# Mutating a Nanobody Against an HMA Domain-Containing Protein

The target was an HMA domain-containing protein from Hyphomicrobiales.

Target sequence: MLVKLSDPMQREIEATVRLKAGESRVLDVFAVAEEVQLRFQDANVALEDIAALVARLGAQSGCALELDGA

Starting nanobody, numbered sequentially rather than by an antibody scheme: EVQLVESGGGLVKPGGSLRLSCAASGFTEYIYTMAWFRQAPGKEREFVSAISRNGKTVYADSVKGRFTISRDNAKNSLYLQMNSLRAEDTAVYYCAAGVSGENIPPKVYWGQGTLVTVSS

In silico complex, binder last:
């Protein structure tokens, strides 16, 4: 089953990735995904699904992806 | 010099399976995240899956449940097991690796790609 992220969540992910990509050439995928997940209290959205979009957008921005962040 | 060489592409019928491989060589440093991307004719390159050094994975929604990414750190090799293939999976598949080292900032390397055609 495909999980569709809400428009507000997608916009927040895009903004967060853009900010983080401007700060570093390495994007910590799960740290960003957790940050966004904490902002959306009622979301029945798995961290993995948020992380998938974060990874997609980070790669599109030319960032190296880090999945094993602290 | 770091090189990524993909293999295992080919022609397969819908519902079939293929296993892609990517061998990384010439590196002097740490390979942390490896990933598969694909590019269909006339489309932008899209993310397929990534796997960390510690085995943590991420999948694009379009391939979840059908594709399995894996890596062998001892061989610096990346694999993609593709099952239940569909016509829309037809693309050139690219291996990518995030590499860093002493006095070398993080950089992403790309392979040349291997063609997968899913057709009757």
């Amino acid at each position: 089953m495909l999980v569709k992220l809400s428009d507000p969540m997608q916009r927040e992910i895009e903004a967060t990735v853009r900010l983080k990509a401007g700060e570093s050439r390495v994007l910590d995928v799960f740290a960003v995904a957790e940050e966004v997940q904490l902002r959306f209290q009622d979301a029945n959205v798995a961290l993995e699904d948020i992380a998938a979009l974060v990874a997609r957008l980070g790669a599109q921005s030319g960032c190296a992806l880090e999945l094993d962040g602290a | 010099e770091v090189q990524l060489v993909e293999s295992g592409g080919g022609l397969v019928k819908p519902g079939g399976s293929l296993r892609l491989s990517c061998a990384a060589s010439g590196f002097t440093e740490y390979i942390y995240t490896m990933a598969w991307f694909r590019q269909a004719p006339g489309k932008e390159r899209e993310f397929v899956s990534a796997i960390s050094r510690n085995g943590k994975t991420v999948y694009a929604d379009s391939v979840k449940g059908r594709f399995t990414i894996s890596r062998d750190n001892a061989k610096n090799s990346l694999y993609l097991q593709m099952n239940s293939l569909r016509a829309e999976d037809t693309a050139v598949y690219y291996c990518a690796a995030g590499v860093s080292g002493e006095n070398i900032p993080p950089k992403v390397y790309w392979g040349q790609g291997t063609l997968v055609t899913v057709s009757s």

All structures and binding outcomes described here were predicted by computation, and none was measured.

## Round 1: N54S

Asn54, in the binder's CDR2, lay against target Asp68 and hydrogen-bonded to it through both backbone and side chain. The prediction for N54S was that it probably made no real difference to affinity, and the starting design remained the current lead.

Serine kept the hydrogen bonding and gave up the packing, which suggested that a small hydroxyl could stand in for the amide.

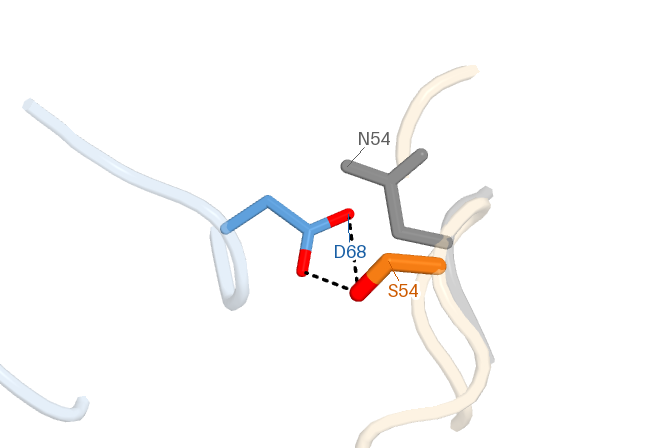
N54S beside target Asp68, with the old side chain in gray, the new one in orange and the target in blue. Each close-up shows one of several predicted models, with close polar atoms joined by dashes; the text goes by what most predictions agree on, which may be fewer bonds.

## Round 2: K56R and V108E

Binder Lys56 in CDR2 rested on target Phe30, while Val108 in CDR3 touched target Ala64. With K56R and V108E, the modelled interface was likely better than that of the current lead, and both mutations were carried forward.

Each new residue kept its predecessor's partner. Elsewhere, binder Phe47 gained contact with target Leu65, while binder Tyr32, Thr33 and Asp61 lost their packing against target Ala64, Leu65 and Leu2, respectively. Arginine's flat guanidinium group may have suited the phenyl ring, but neither mutation could be credited alone.

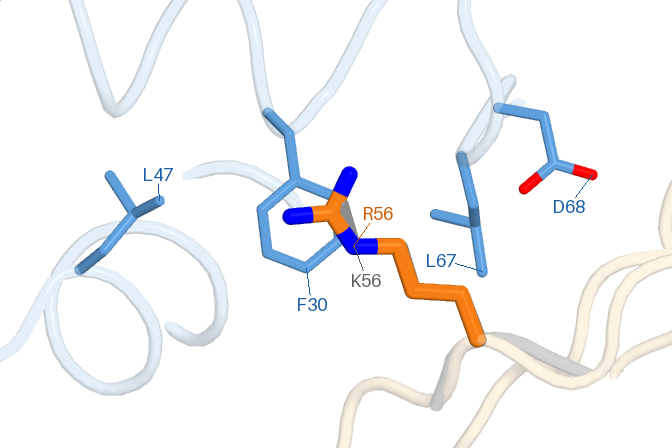
K56R with target Phe30, Leu47, Leu67 and Asp68.

## Round 3: S52A and R56W

Binder Ser52 in CDR2 touched target Leu67 and hydrogen-bonded to Asp68, and binder Arg56 lay on target Phe30. In the prediction, S52A with R56W seemed to hurt binding severely, and the pair was dropped.

The variant could not be placed reliably on the target. Alanine removed a hydrogen-bonding hydroxyl and tryptophan added a bulky, rigid ring, so either could have been responsible.

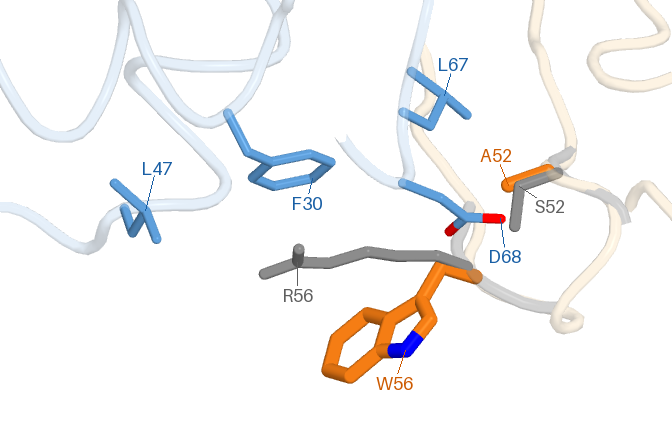
S52A and R56W laid onto the earlier design's pose, with target Phe30, Leu47, Leu67 and Asp68.

## Round 4: Y32K

In the current lead, Tyr32 of CDR1 leaned against Glu66 on a target strand. Carrying Y32K, the binder was predicted to bind better, and it became the current lead.

Lys32 only grazed Glu66, and binder Thr33 lost its hydrogen bond to the backbone of target Leu65. These contacts did not explain the gain, although a positive charge may have been favorable near the target's acidic Glu66 and Asp68.

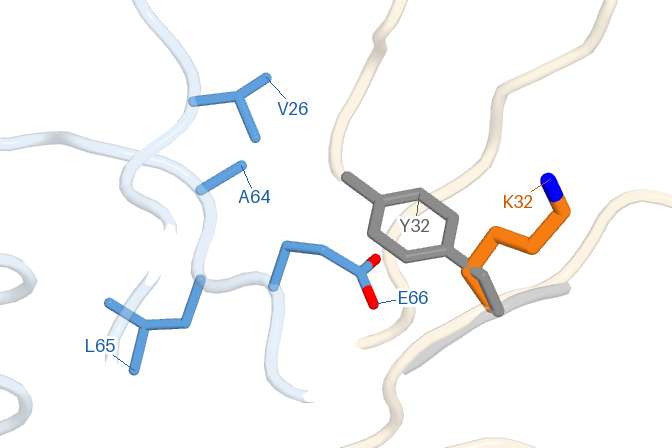
Y32K with target Val26, Ala64, Leu65 and Glu66.

## Round 5: S52I and P106L

Binder Ser52 now sat against target Leu67 and Asp68, hydrogen-bonding to the latter, and Pro106 in CDR3 touched target Val26. The computed verdict on S52I with P106L was a probable large loss of affinity, so neither was kept.

No dependable complex emerged. Isoleucine may have crowded a site that suited a small polar residue, or replacing proline may have loosened CDR3 by freeing its backbone.

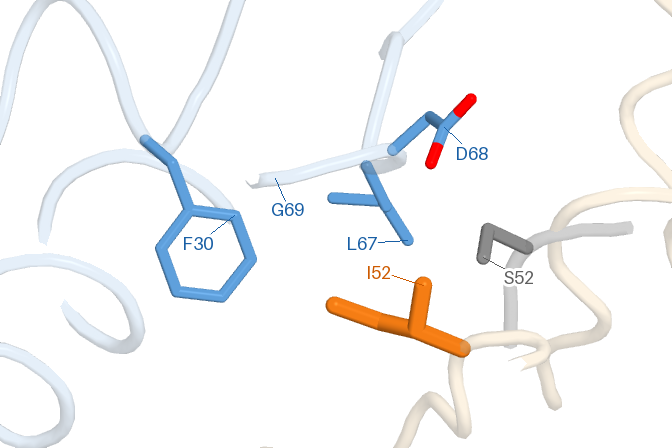
S52I with target Phe30, Leu67, Asp68 and Gly69.

## Round 6: R56Y

R56Y changed only the binder arginine that rested on target Phe30. The predicted interface was likely far worse than that of the current lead, and arginine stayed.

The model gave no trustworthy binding arrangement. Pairing two aromatic rings can look attractive, but tyrosine lacks the flexibility and positive charge that lysine and arginine share. Either property may have mattered here.

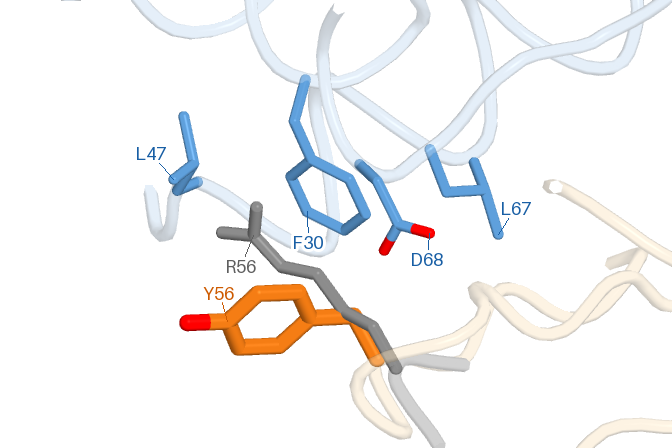
R56Y with target Phe30, Leu47, Leu67 and Asp68.

## Round 7: K32S and R56F

Binder Lys32 made only glancing contact with target Glu66, whereas binder Arg56 packed against target Phe30. Together, K32S and R56F appeared to weaken predicted binding greatly, and the current lead stood.

The placement was too uncertain for contacts to be read. Given the result with tyrosine, phenylalanine was the natural suspect, though losing the charge at position 32 could also have contributed.

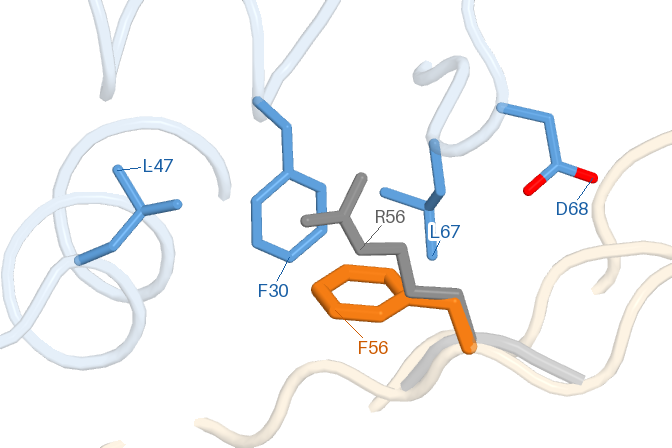
R56F laid onto the earlier design's pose, with target Phe30, Leu47, Leu67 and Asp68.

## Round 8: R53F

Arg53, in the binder's CDR2, only brushed target Asp68. With R53F, the binder was essentially unchanged in predicted binding, and the mutation was not adopted.

Phenylalanine made similarly marginal contact. That so different a side chain was tolerated suggested that position 53 contributed little, despite lying between two residues that hydrogen-bonded to the target.

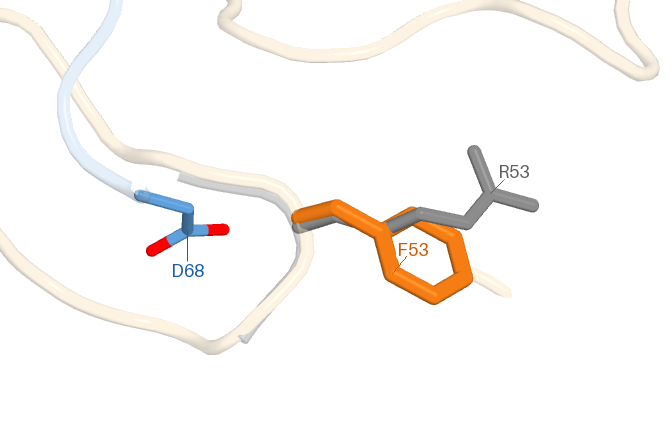
R53F beside target Asp68.

## Round 9: R53N and R56H

R53N altered the binder residue at the fringe of target Asp68, and R56H altered the one lying on target Phe30. The prediction pointed to a probable loss of affinity, and both were set aside.

Asn53 remained peripheral. His56 kept contact with Phe30 and added a hydrogen bond to the backbone of target Leu67, but binder Asn54 lost its backbone hydrogen bond to Asp68. Since position 53 had seemed tolerant, histidine was the likelier cause, perhaps through a shift in CDR2, although the pair also removed positive charge at both sites.

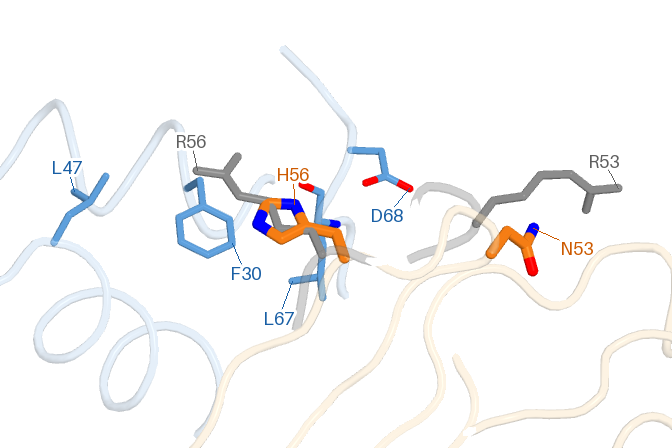
R53N and R56H with target Phe30, Leu47, Leu67 and Asp68.

## Round 10: K32R

Binder Lys32 scarcely reached target Glu66. With K32R, the computed interface was likely on a par with that of the current lead, so lysine was retained.

Arg32 formed a salt bridge with Glu66, and binder Thr33 regained its hydrogen bond to the backbone of target Leu65. The added bonds brought no evident benefit, possibly because they cost as much in lost hydration and mobility as they returned. Charge may have mattered more here than a particular contact.

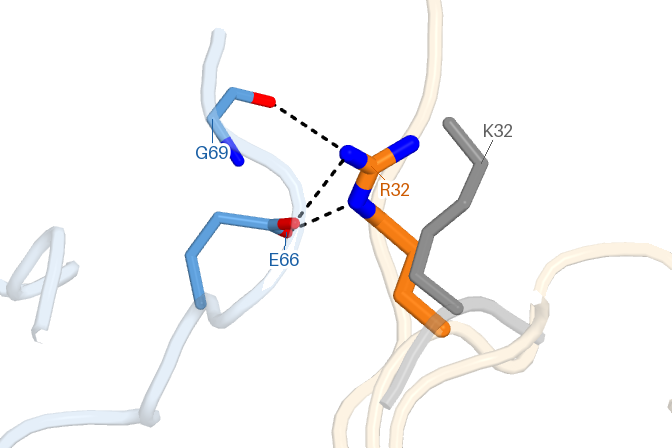
K32R with target Glu66 and Gly69.

## Round 11: N54S

Binder Asn54 still packed against and hydrogen-bonded to target Asp68 when N54S was tried again, now alongside Lys32, Arg56 and Glu108. The mutation seemed to help predicted binding, and this variant became the current lead.

As in round 1, serine kept the backbone and side-chain hydrogen bonds while shedding the packing, so the contacts did not account for the different outcome. The intervening mutations may have seated the loop in a way that favored a smaller residue. A neutral result in one background need not hold in another.

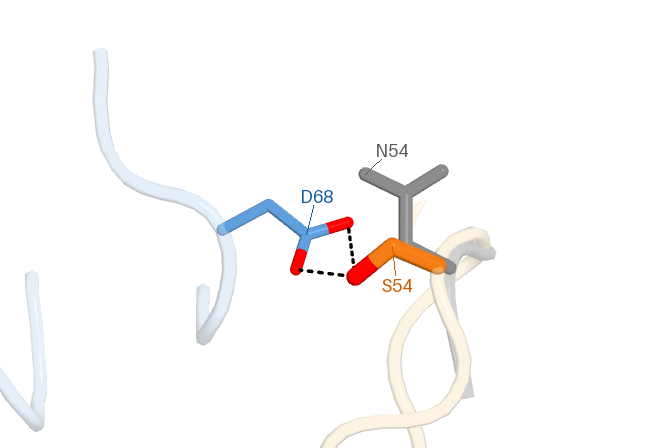
N54S beside target Asp68.

## Round 12: R56E

R56E reversed the charge of the binder side chain that lay against target Phe30. Carrying it, the binder was predicted to be severely impaired relative to the current lead, and the mutation was discarded.

No reliable docking geometry was found. Glutamate is flexible but shorter than arginine, and it may have both covered Phe30 poorly and been repelled by nearby target Asp68.

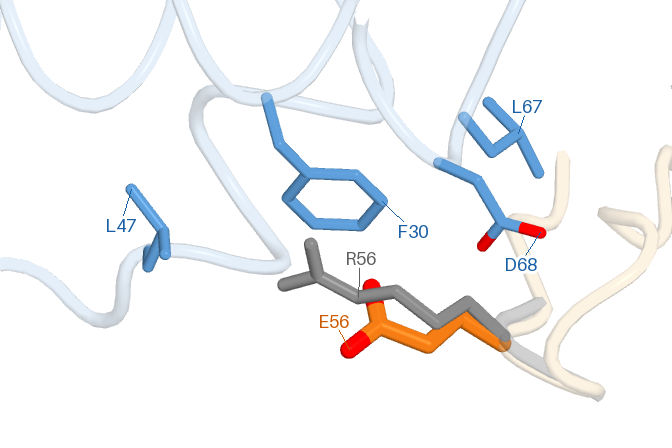
R56E laid onto the earlier design's pose, with target Phe30, Leu47, Leu67 and Asp68.

## Round 13: S54T

Binder Ser54 held target Asp68 through backbone and side-chain hydrogen bonds. As modelled, S54T probably lowered affinity, and serine stayed.

Threonine preserved those bonds and added packing against Asp68. Asparagine had made the same kinds of contact and had also trailed serine in this background, suggesting that extra bulk beside the carboxylate was a burden.

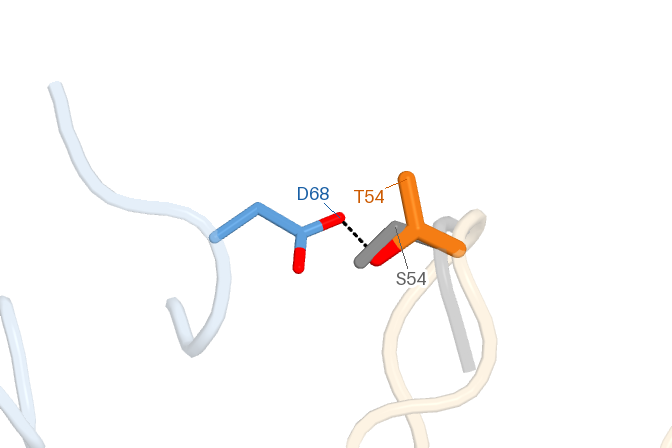
S54T beside target Asp68.

## Round 14: S52R and R56G

Binder Ser52 contacted target Leu67 and Asp68, with a hydrogen bond to the aspartate, while binder Arg56 covered target Phe30. The interface predicted for S52R with R56G was likely much poorer than that of the current lead, and the pair was rejected.

The binder had no well-defined position on the target. Glycine removed the side chain that had met Phe30, and arginine may have been too large for position 52. Preserving the net charge of CDR2 was apparently not enough.

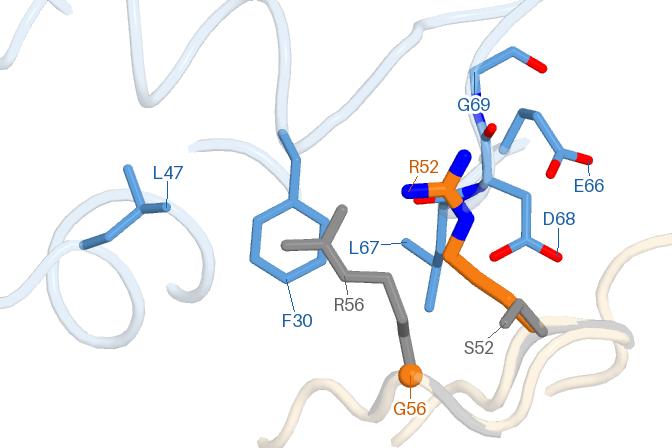
S52R and R56G laid onto the earlier design's pose, with target Phe30, Leu47, Glu66, Leu67, Asp68 and Gly69.

## Round 15: T33H and E108T

Thr33 in the binder's CDR1 lay along target Leu65, Glu66 and Leu67, hydrogen-bonding to Glu66 and the Leu67 backbone. Binder Glu108 touched target Ala64. T33H with E108T seemed to damage modelled binding badly, and neither was carried forward.

The complex was too uncertain to interpret. An imidazole ring may not have fitted where threonine had been so closely engaged, but the change at position 108 could not be excluded as the cause.

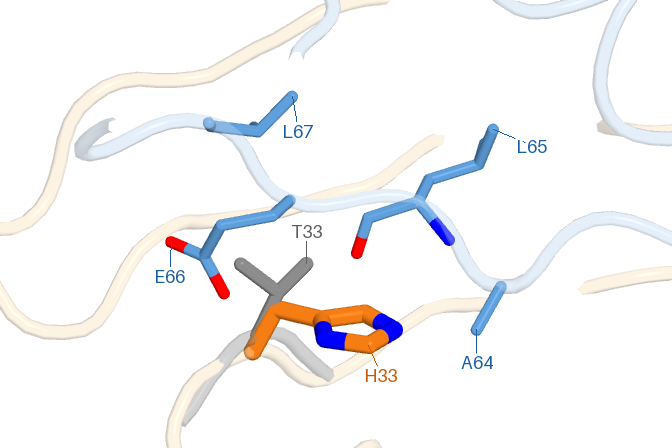
T33H laid onto the earlier design's pose, with target Ala64, Leu65, Glu66 and Leu67.

## Round 16: S52Y and R53Q

Binder Ser52 nestled against target Leu67 and hydrogen-bonded to Asp68, which binder Arg53 hardly contacted. Bearing S52Y and R53Q, the binder was expected to bind far more weakly, and the current lead was kept.

No credible binding mode resulted. Because position 53 had accepted phenylalanine, the more plausible cause was the large tyrosine ring in the space that serine had occupied.

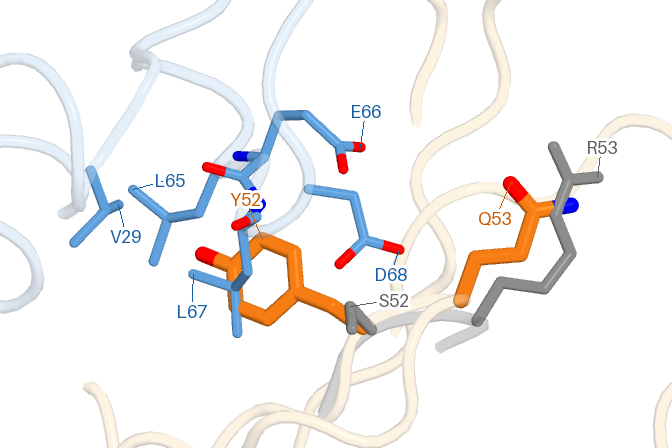
S52Y and R53Q laid onto the earlier design's pose, with target Val29, Leu65, Glu66, Leu67 and Asp68.

## Round 17: S54Y

S54Y replaced the binder serine whose backbone and hydroxyl both bonded to target Asp68. The predicted result was a probable drop in affinity, and the mutation was not kept.

Tyr54 lay against Asp68 without hydrogen-bonding to it. Binder Thr33 also lost its bonds to target Glu66 and the Leu67 backbone, and binder Ser52 no longer packed against Asp68. The ring probably displaced the loop enough to disturb neighboring contacts.

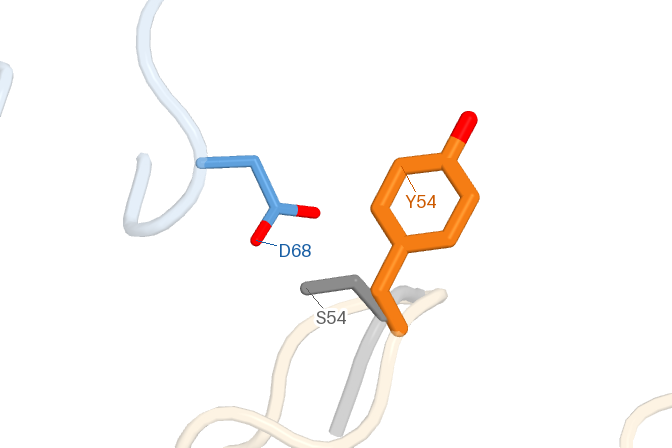
S54Y beside target Asp68.

## Round 18: E108N

Glu108, in the binder's CDR3, rested against target Ala64. With E108N, the modelled interface was likely far inferior to that of the current lead, and glutamate was retained.

Asn108 still touched Ala64 and added a hydrogen bond to the backbone of target Cys63. Binder Thr33 exchanged its bond to target Glu66 for one to the Leu65 backbone, while binder Phe47 and Ser52 lost packing against target Leu65 and Asp68, respectively. The binder may have shifted at the expense of these other contacts, though they did not fully explain so large a loss.

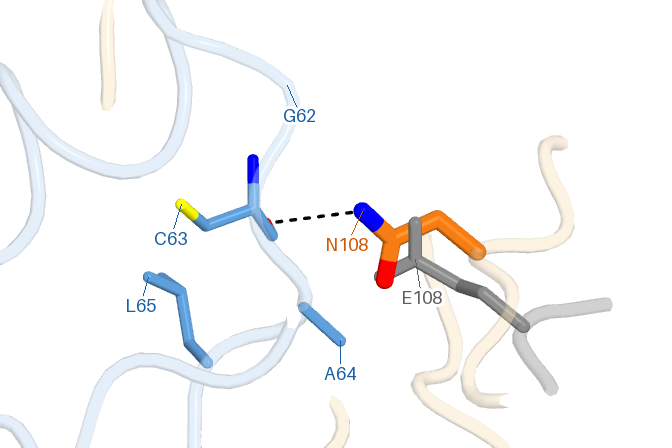
E108N with target Gly62, Cys63, Ala64 and Leu65.

## The final design

The best design was the one from round 11, carrying Y32K, N54S, K56R and V108E. Its predicted binding was far better than that of the starting nanobody, and its interface was modelled with moderate confidence.

Final sequence: EVQLVESGGGLVKPGGSLRLSCAASGFTEYIKTMAWFRQAPGKEREFVSAISRSGRTVYADSVKGRFTISRDNAKNSLYLQMNSLRAEDTAVYYCAAGVSGENIPPKEYWGQGTLVTVSS

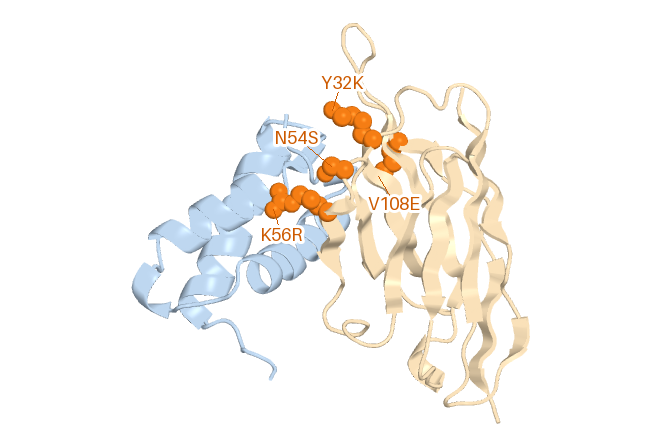
The whole final complex, with the target in pale blue, the binder in pale orange and the side chains that differ from the start as orange spheres.

## What this target wants from a binder

The predictions favored small hydroxyl-bearing residues along the target stretch from Leu65 to Asp68. Binder Thr33 hydrogen-bonded to target Glu66 and the Leu67 backbone, while binder Ser52 and Ser54 bonded to Asp68. In the final background, serine at position 54 outperformed asparagine, threonine and tyrosine. Every replacement at positions 33 and 52 fared very poorly, although each came with a second mutation.

Against target Phe30, the predictions favored a long, positively charged side chain at binder position 56, with arginine in the best design. Tyrosine and glutamate were each strongly disfavored alone, and no pair that placed another ring or glycine there matched the current lead. Position 32 favored lysine or arginine near target Glu66, and position 53 appeared permissive. At position 108, beside target Ala64, glutamate was much preferred to asparagine, but its advantage over valine was never isolated.

The rest of the modelled interface was largely hydrophobic. Binder framework residues Phe37, Phe47 and Val58 covered the target helix from Ala51 to Ala59, along with Phe30, Leu65 and Leu67, while binder Pro106 met target Val26. Binder Lys64 added a salt bridge to target Asp49. None of these binder residues was tested alone.

Overall, the predictions favored keeping positions 52 and 54 compact and avoiding aromatic or acidic residues at position 56. They gave little support to adding contacts for their own sake, since several variants gained a hydrogen bond or salt bridge with no improvement in predicted binding.